Reading a nanobody interface on a bacterial carrier domain

A serine marks one end of this site, in the motif where carrier domains typically receive their phosphopantetheine arm. The target is a bacterial carrier domain-containing protein, and the binder is a nanobody. Every structure and binding effect here is a model's informed guess, not a measurement.

Target: MGHAGRVRATFLDLVQTSDAAPPPDPFVRDIVDILRRVSRLPIEPTLDSELLADLGFDSLQVLELVGEIEDHFKITVPPNDLARVRTVAQVAAEVRALVATPERRA

Starting nanobody: QVQLVESGGGPVEAGGSLRLSCAASGRTADILVMAWFRQAPGKEREFLSVLILVFNQTSIADSVKGRFTMSRDPAKITVYLQMNGLKPEDTAVYYCAANSGYKFRSPDSPESYDDWGQGTQVTVSS

In silico complex, binder last:
Amino acid sequence: MGHAGRVRATFLDLVQTSDAAPPPDPFVRDIVDILRRVSRLPIEPTLDSELLADLGFDSLQVLELVGEIEDHFKITVPPNDLARVRTVAQVAAEVRALVATPERRA
Amino acid sequence: QVQLVESGGGPVEAGGSLRLSCAASGRTADILVMAWFRQAPGKEREFLSVLILVFNQTSIADSVKGRFTMSRDPAKITVYLQMNGLKPEDTAVYYCAANSGYKFRSPDSPESYDDWGQGTQVTVSS
Repeated sequence: MGHAGRVRATFLDLVQTSDAAPPPDPFVRDIVDILRRVSRLPIEPTLDSELLADLGFDSLQVLELVGEIEDHFKITVPPNDLARVRTVAQVAAEVRALVATPERRA
Repeated sequence: QVQLVESGGGPVEAGGSLRLSCAASGRTADILVMAWFRQAPGKEREFLSVLILVFNQTSIADSVKGRFTMSRDPAKITVYLQMNGLKPEDTAVYYCAANSGYKFRSPDSPESYDDWGQGTQVTVSS
């Protein structure tokens, strides 16, 4: 057992455990994964994290995020809904409501 | 299904100011983004500024930062481009553009915009 093998296993373990922050809610987990992808910066979102103030998103990134959310969850997000959401928890609640609404499924 | 009409262009002396307007009509409730571009003869369309309507937030190209400002009418889908300190190099056709979808590639890419106005000519004399 080489020393290089232990270092590689530890690195993979760290990468796998870096997802430990999201709660078990699958909507929140998927939204956090999308946030990390769109952010282009290393972020550790929590439910209370604000997209603009805490996670450093600008308005254009919020539009990109919504587009990724629409594609992933197969929904249509009305523009007026964007004014109501600031935190990760609020995004998850909005996505959950849209998925539950038949006329909003894409 | 969005119609955009630019106005406010014309001749102006160097150092002068102009305010361009772009009025949107048609299916305006779904508009997410409006932008200003310009195109000088023989050149590609150049991005100038973008407004994210729901957030009332703007971004402006470095080349015109400090001289140009984008804003909107709070009551309707009309956007403005205030241009100060105009130079002969600012001579171009100025276009208004809009996007109504979230499939947004980049604000500085003309391909990001679904609807375009016919343009208004700005001519800056020395």

Numbering runs sequentially along each chain, not by an antibody scheme. Mutated positions belong to the binder, and the residues they touch belong to the target. Each trial alters the template, the best design so far.

Problem 1. What's the verdict on F to L at position 55 with Y to F at position 102? In CDR2, F55 touches S59, V62 and L82. In CDR3, Y102 lies against L63, V66, G67, E70, V77 and L82, and hydrogen-bonds to the V77 backbone.

Solution. Unfavourable, with weaker predicted binding. L55 reaches only L82, and F102 lacks the hydroxyl for that hydrogen bond. Either loss could matter.

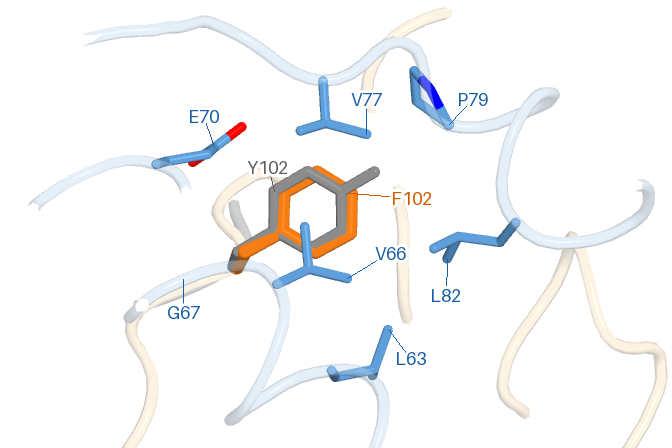
Y to F at position 102 near target V66, E70 and V77, with the old side chain gray, the new orange and target residues blue. The close-ups each come from a single predicted structure, whose polar contacts are dashed; some don't hold up in repeat predictions, and the text doesn't count them.

Problem 2. Does D to E at position 30, with Y to F at position 102, gain or lose affinity? In CDR1, D30 grazes P79, while Y102 bonds to V77.

Solution. It loses predicted affinity. E30 finds no steady contact. F102 keeps most of the packing and adds P79, so the missing hydrogen bond is the likelier cause.

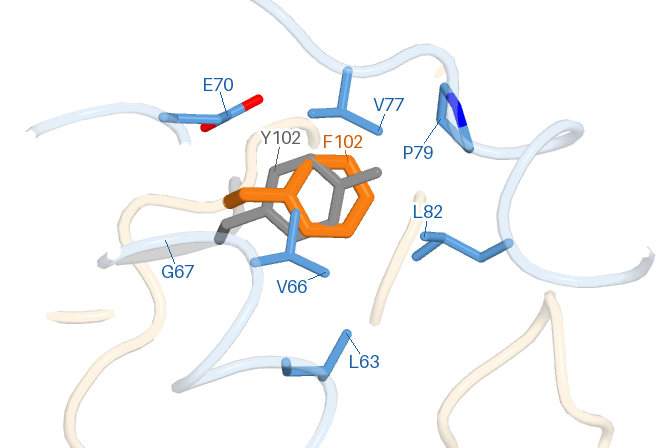
Y to F at position 102, with target V77, P79 and L82.

Problem 3. What consequence follows from I to V at position 52 and P to L at position 110? In CDR2, I52 contacts S59, L60 and L63; P110 in CDR3 has no steady partner.

Solution. Essentially none in the prediction, so the template stays. V52 keeps the same partners and L110 finds none, though binder F55 loses L82. A smaller hydrophobic side chain apparently suffices at 52.

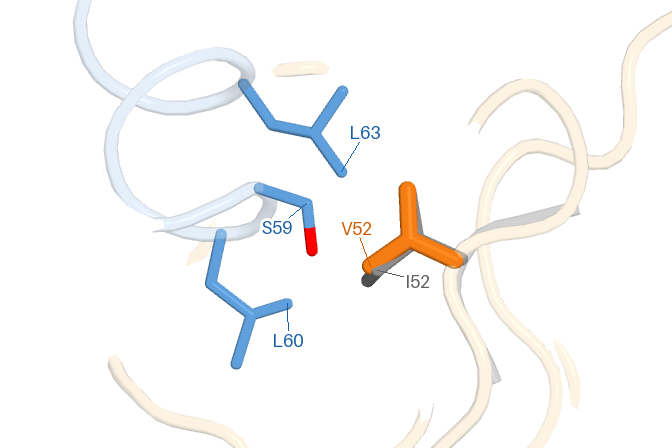
I to V at position 52, with target S59, L60 and L63.

Problem 4. Keep, cut or indifferent: Y to G at position 102 and F to L at position 104? Y102 spans L63 to L82, and its CDR3 neighbour F104 rests on L60.

Solution. Cut; predicted binding worsens sharply. No reliable pose emerges. Removing both rings probably strips away much of the hydrophobic contact.

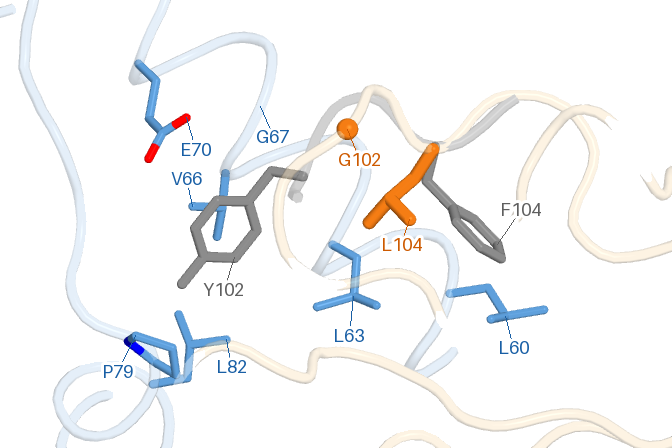
Y to G at position 102 and F to L at position 104, overlaid on the template's pose near target L60, L63 and V66.

Problem 5. What's the verdict on L to N at position 32 and F to Y at position 104? L32 in CDR1 meets P79, and F104 meets L60.

Solution. Unfavourable; modelled binding weakens. N32 only brushes P79, Y104 trades L60 for L63, and binder F55 loses L82. Added polarity may suit these nonpolar partners poorly.

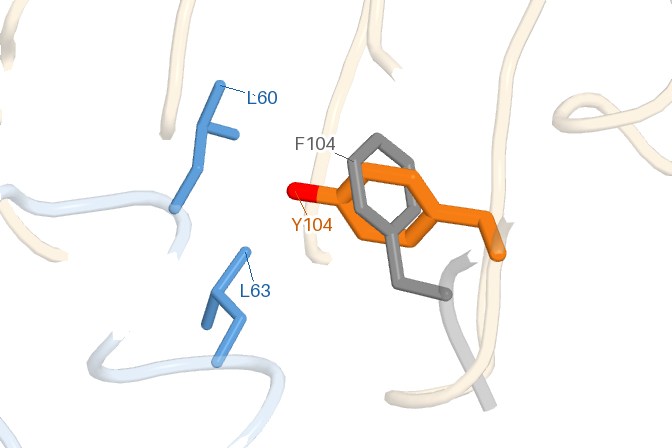
F to Y at position 104, with target L60 and L63.

Problem 6. Is affinity gained or lost with F to D at position 55 and P to A at position 107? F55 covers S59, V62 and L82; P107 in CDR3 touches L60.

Solution. Much predicted affinity is lost, and the pose becomes uncertain. A charge beside V62 and L82 is plausibly costly, and losing proline may loosen CDR3.

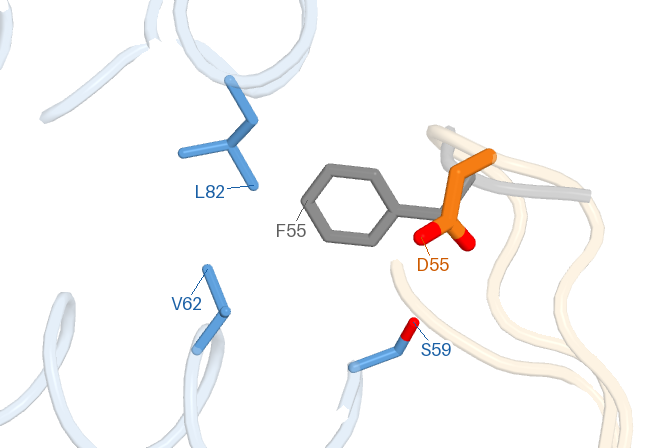
F to D at position 55, overlaid on the template's pose near target S59, V62 and L82.

Problem 7. How do V to I at position 33 and F to S at position 55 affect binding? V33 in CDR1 skims L63, while F55 sits on S59, V62 and L82.

Solution. Predicted binding becomes weaker, with no dependable pose. Serine is probably too small and polar to replace the ring, though I33 may contribute.

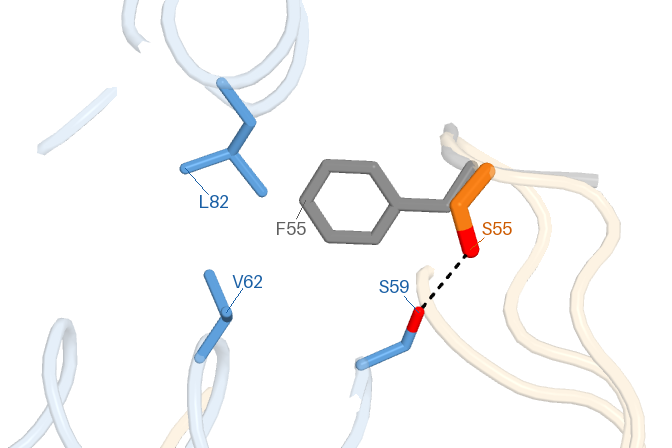
F to S at position 55, with target S59, V62 and L82.

Problem 8. What's your call on V to Y at position 54 and Y to F at position 102? V54 in CDR2 touches L82 and A83; Y102 packs broadly and bonds to V77.

Solution. Cut; computed binding worsens. The binder shifts: Y54 touches A83 and hydrogen-bonds to N80, F102 touches only P79, and binder Q57 loses its bond to S59. Extra bulk at 54 may displace a binder that has lost its tether to V77.

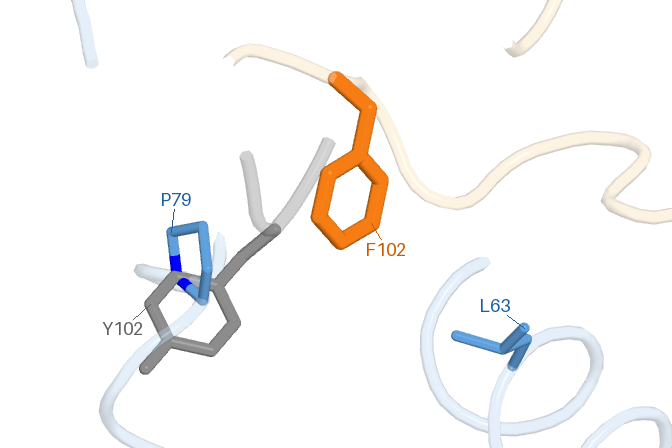
Y to F at position 102 near target L63 and P79, with the old binder overlaid on the new pose.

Problem 9. What's the verdict on F to Y at position 55 and N to H at position 99? F55 contacts S59, V62 and L82; N99 in CDR3 has no lasting contact.

Solution. Favourable: predicted binding improves, and both mutations enter the template. Y55 keeps S59 and V62 but not L82, and H99 stays off the target. The contacts don't explain the gain.

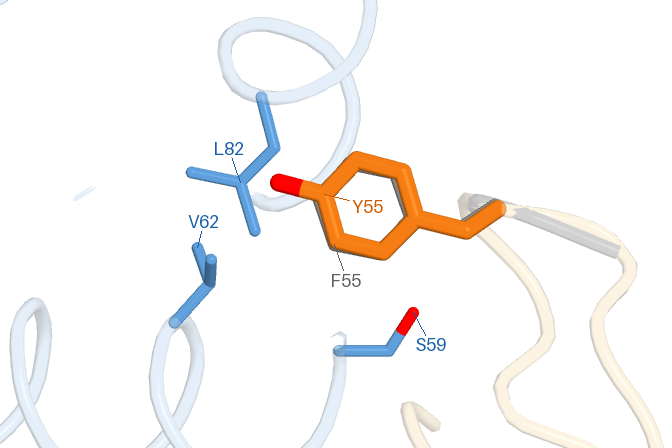
F to Y at position 55, with target S59, V62 and L82.

Problem 10. Does Y to I at position 102, with P to I at position 107, raise or lower affinity? Y102 packs around V66 and bonds to V77; P107 touches L60.

Solution. Predicted affinity falls steeply, and no convincing pose remains. Hydrophobicity alone seems insufficient, as isoleucine offers neither tyrosine's reach and hydroxyl nor proline's rigidity.

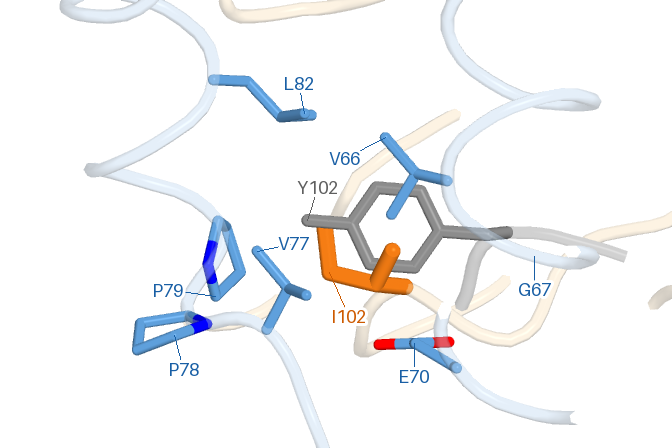
Y to I at position 102, with target V66, E70 and V77.

Problem 11. What follows from L to R at position 32 and Y to R at position 55? L32 now touches L63 and P79; Y55 touches S59 and V62.

Solution. Modelled binding becomes far weaker, without a trustworthy pose. Both arginines probably bring charge onto a largely nonpolar surface.

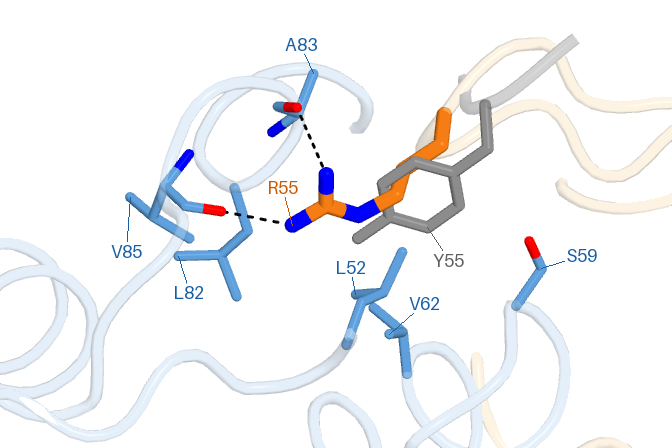
Y to R at position 55, with target S59, V62 and L82.

Problem 12. Keep, cut or indifferent: I to H at position 52 and F to L at position 104? I52 contacts S59, L60 and L63; F104 shares L60.

Solution. Cut; predicted binding worsens greatly, and the pose is unresolved. Polar histidine may fit badly against the target's leucines, while L104 may cover less of L60.

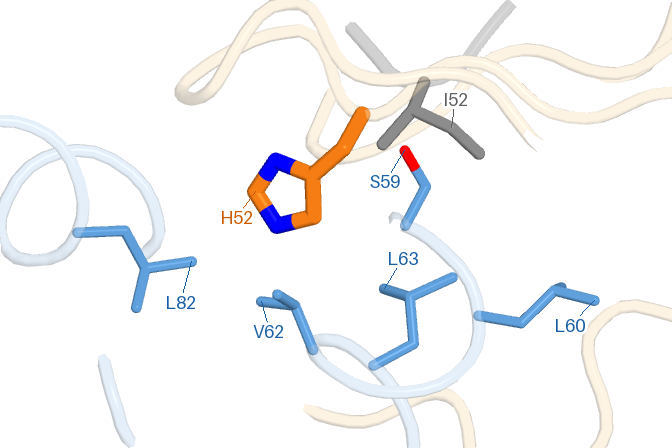
I to H at position 52, with target S59, L60 and L63.

Problem 13. What's the verdict on D to Y at position 30 and I to M at position 52? D30 grazes P79; I52 meets S59, L60 and L63.

Solution. Neutral. Predicted binding is about unchanged, and the template stands. Y30 packs against T76 and P79, while M52 keeps S59 and L60 but loses L63. Gains and losses may cancel.

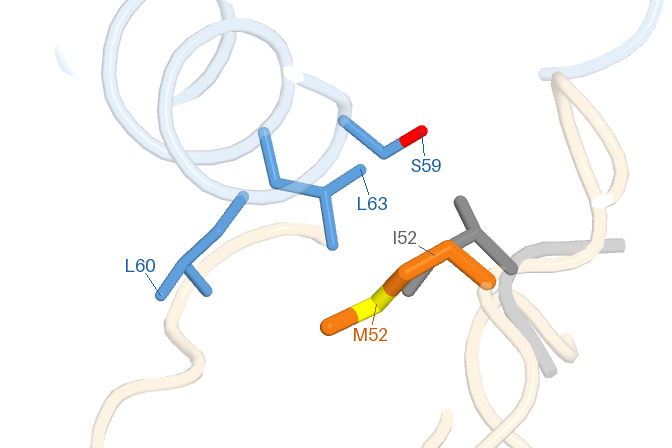
I to M at position 52, with target S59, L60 and L63.

Problem 14. Is affinity gained or lost with L to P at position 32 and F to L at position 104? L32 bridges L63 and P79; F104 touches L60.

Solution. Predicted affinity drops heavily, leaving no credible pose. Proline may distort CDR1, but L104 also appears in the steep losses of trials 4 and 12, so blame stays unassigned.

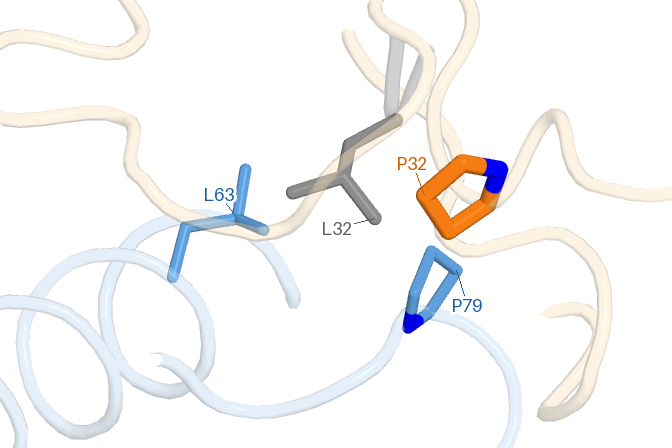
L to P at position 32, with target L63 and P79.

Problem 15. What consequence comes of D to N at position 30 and Y to F at position 102? D30 brushes P79; Y102 bonds to V77.

Solution. Computed binding becomes weaker. N30 still brushes P79, and F102 retains the packing and adds P79. As in trial 2, the lost hydrogen bond is the main suspect.

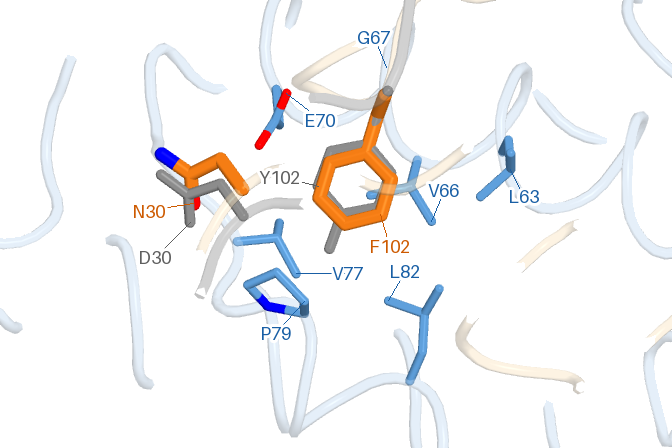
Y to F at position 102 and D to N at position 30, with target V77 and P79.

Problem 16. What's your call on Y to F at position 55 and Y to G at position 102? Y55 contacts S59 and V62; Y102 contacts L63, V66, E70, V77 and L82.

Solution. Cut; predicted binding is far worse. F55 keeps both partners, but G102 makes only a backbone hydrogen bond to E70. Binder K103 gains a salt bridge to E68, which apparently cannot make up for the missing ring.

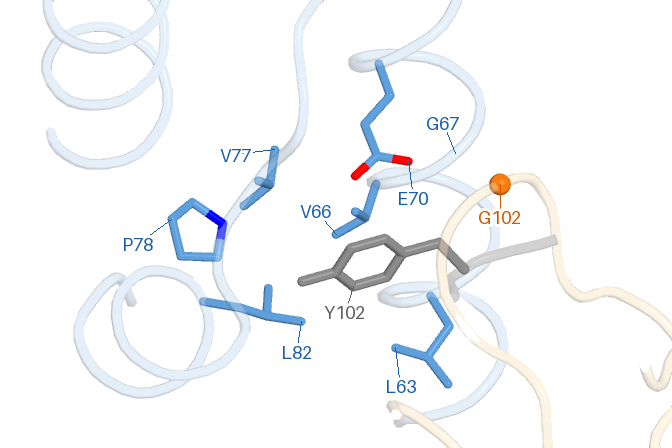
Y to G at position 102, with target V66, E70 and V77.

Problem 17. What's the verdict on V to F at position 54 and Y to I at position 102? V54 touches L82 and A83; Y102 packs around V66 and bonds to V77.

Solution. Strongly unfavourable in the prediction, with no settled pose. I102 again gives up the ring and hydroxyl, and F54 may add crowding.

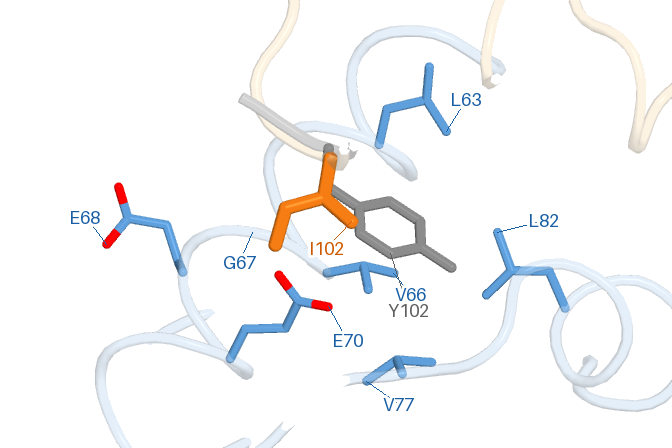
Y to I at position 102, overlaid on the template's pose near target V66, E70 and V77.

Problem 18. Does I to L at position 31, with Q to T at position 57, gain or lose affinity? I31 in CDR1 has no steady contact; Q57 in CDR2 hydrogen-bonds to S59.

Solution. It gains predicted affinity, and both mutations are kept. L31 stays off the target and T57 preserves the bond. Shorter threonine may be easier to hold in place, but the contacts don't explain the gain.

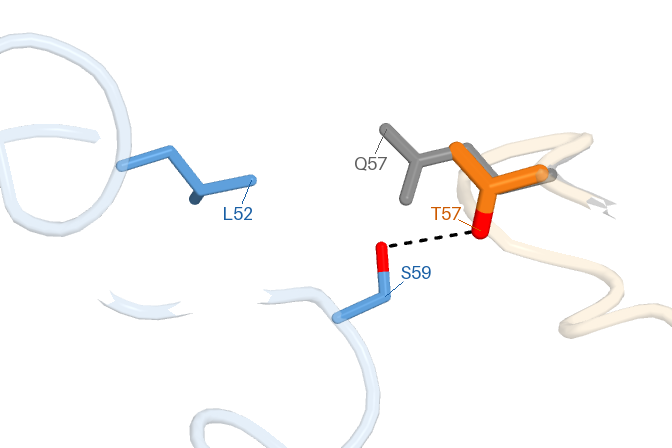
Q to T at position 57, with target L52 and S59.

The best design carries L31, Y55, T57 and H99. Its predicted binding is far better than the start's, though the modelled interface is only moderately certain.

Final nanobody: QVQLVESGGGPVEAGGSLRLSCAASGRTADLLVMAWFRQAPGKEREFLSVLILVYNTTSIADSVKGRFTMSRDPAKITVYLQMNGLKPEDTAVYYCAAHSGYKFRSPDSPESYDDWGQGTQVTVSS

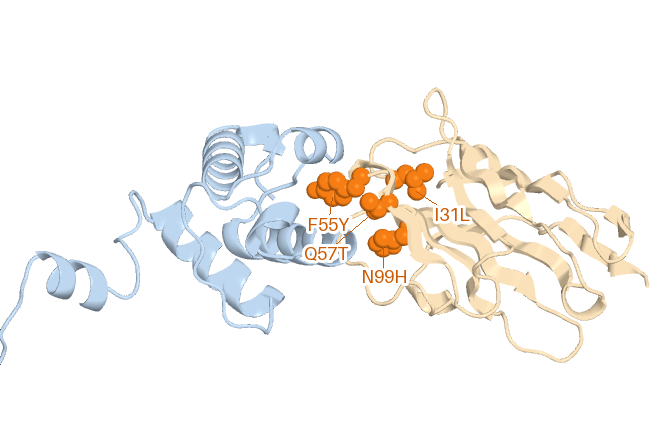
The final complex, with the target pale blue, the binder pale orange and side chains that differ from the start as orange spheres.

The predictions favor tyrosine at binder position 102, its ring against the target's L63, V66, E70 and L82 and its hydroxyl bonded to the V77 backbone. Every variant replacing it fares worse, although each carries a second mutation. Around target S59, they favor an aromatic ring at 55, which also covers V62, and a hydrogen-bonding side chain such as threonine at 57.

The remaining contacts are mostly nonpolar. Binder L32 meets L63 and P79, V54 meets L82, and F104 and P107 meet L60, as does position 52, where isoleucine, valine and methionine all appear acceptable. At the edge, binder K103 forms a salt bridge with target D71. The predictions discourage charged or small polar residues at 32 and 55, proline at 32, histidine at 52, bulky rings at 54, and replacing F104 or P107, all inferred from paired mutations.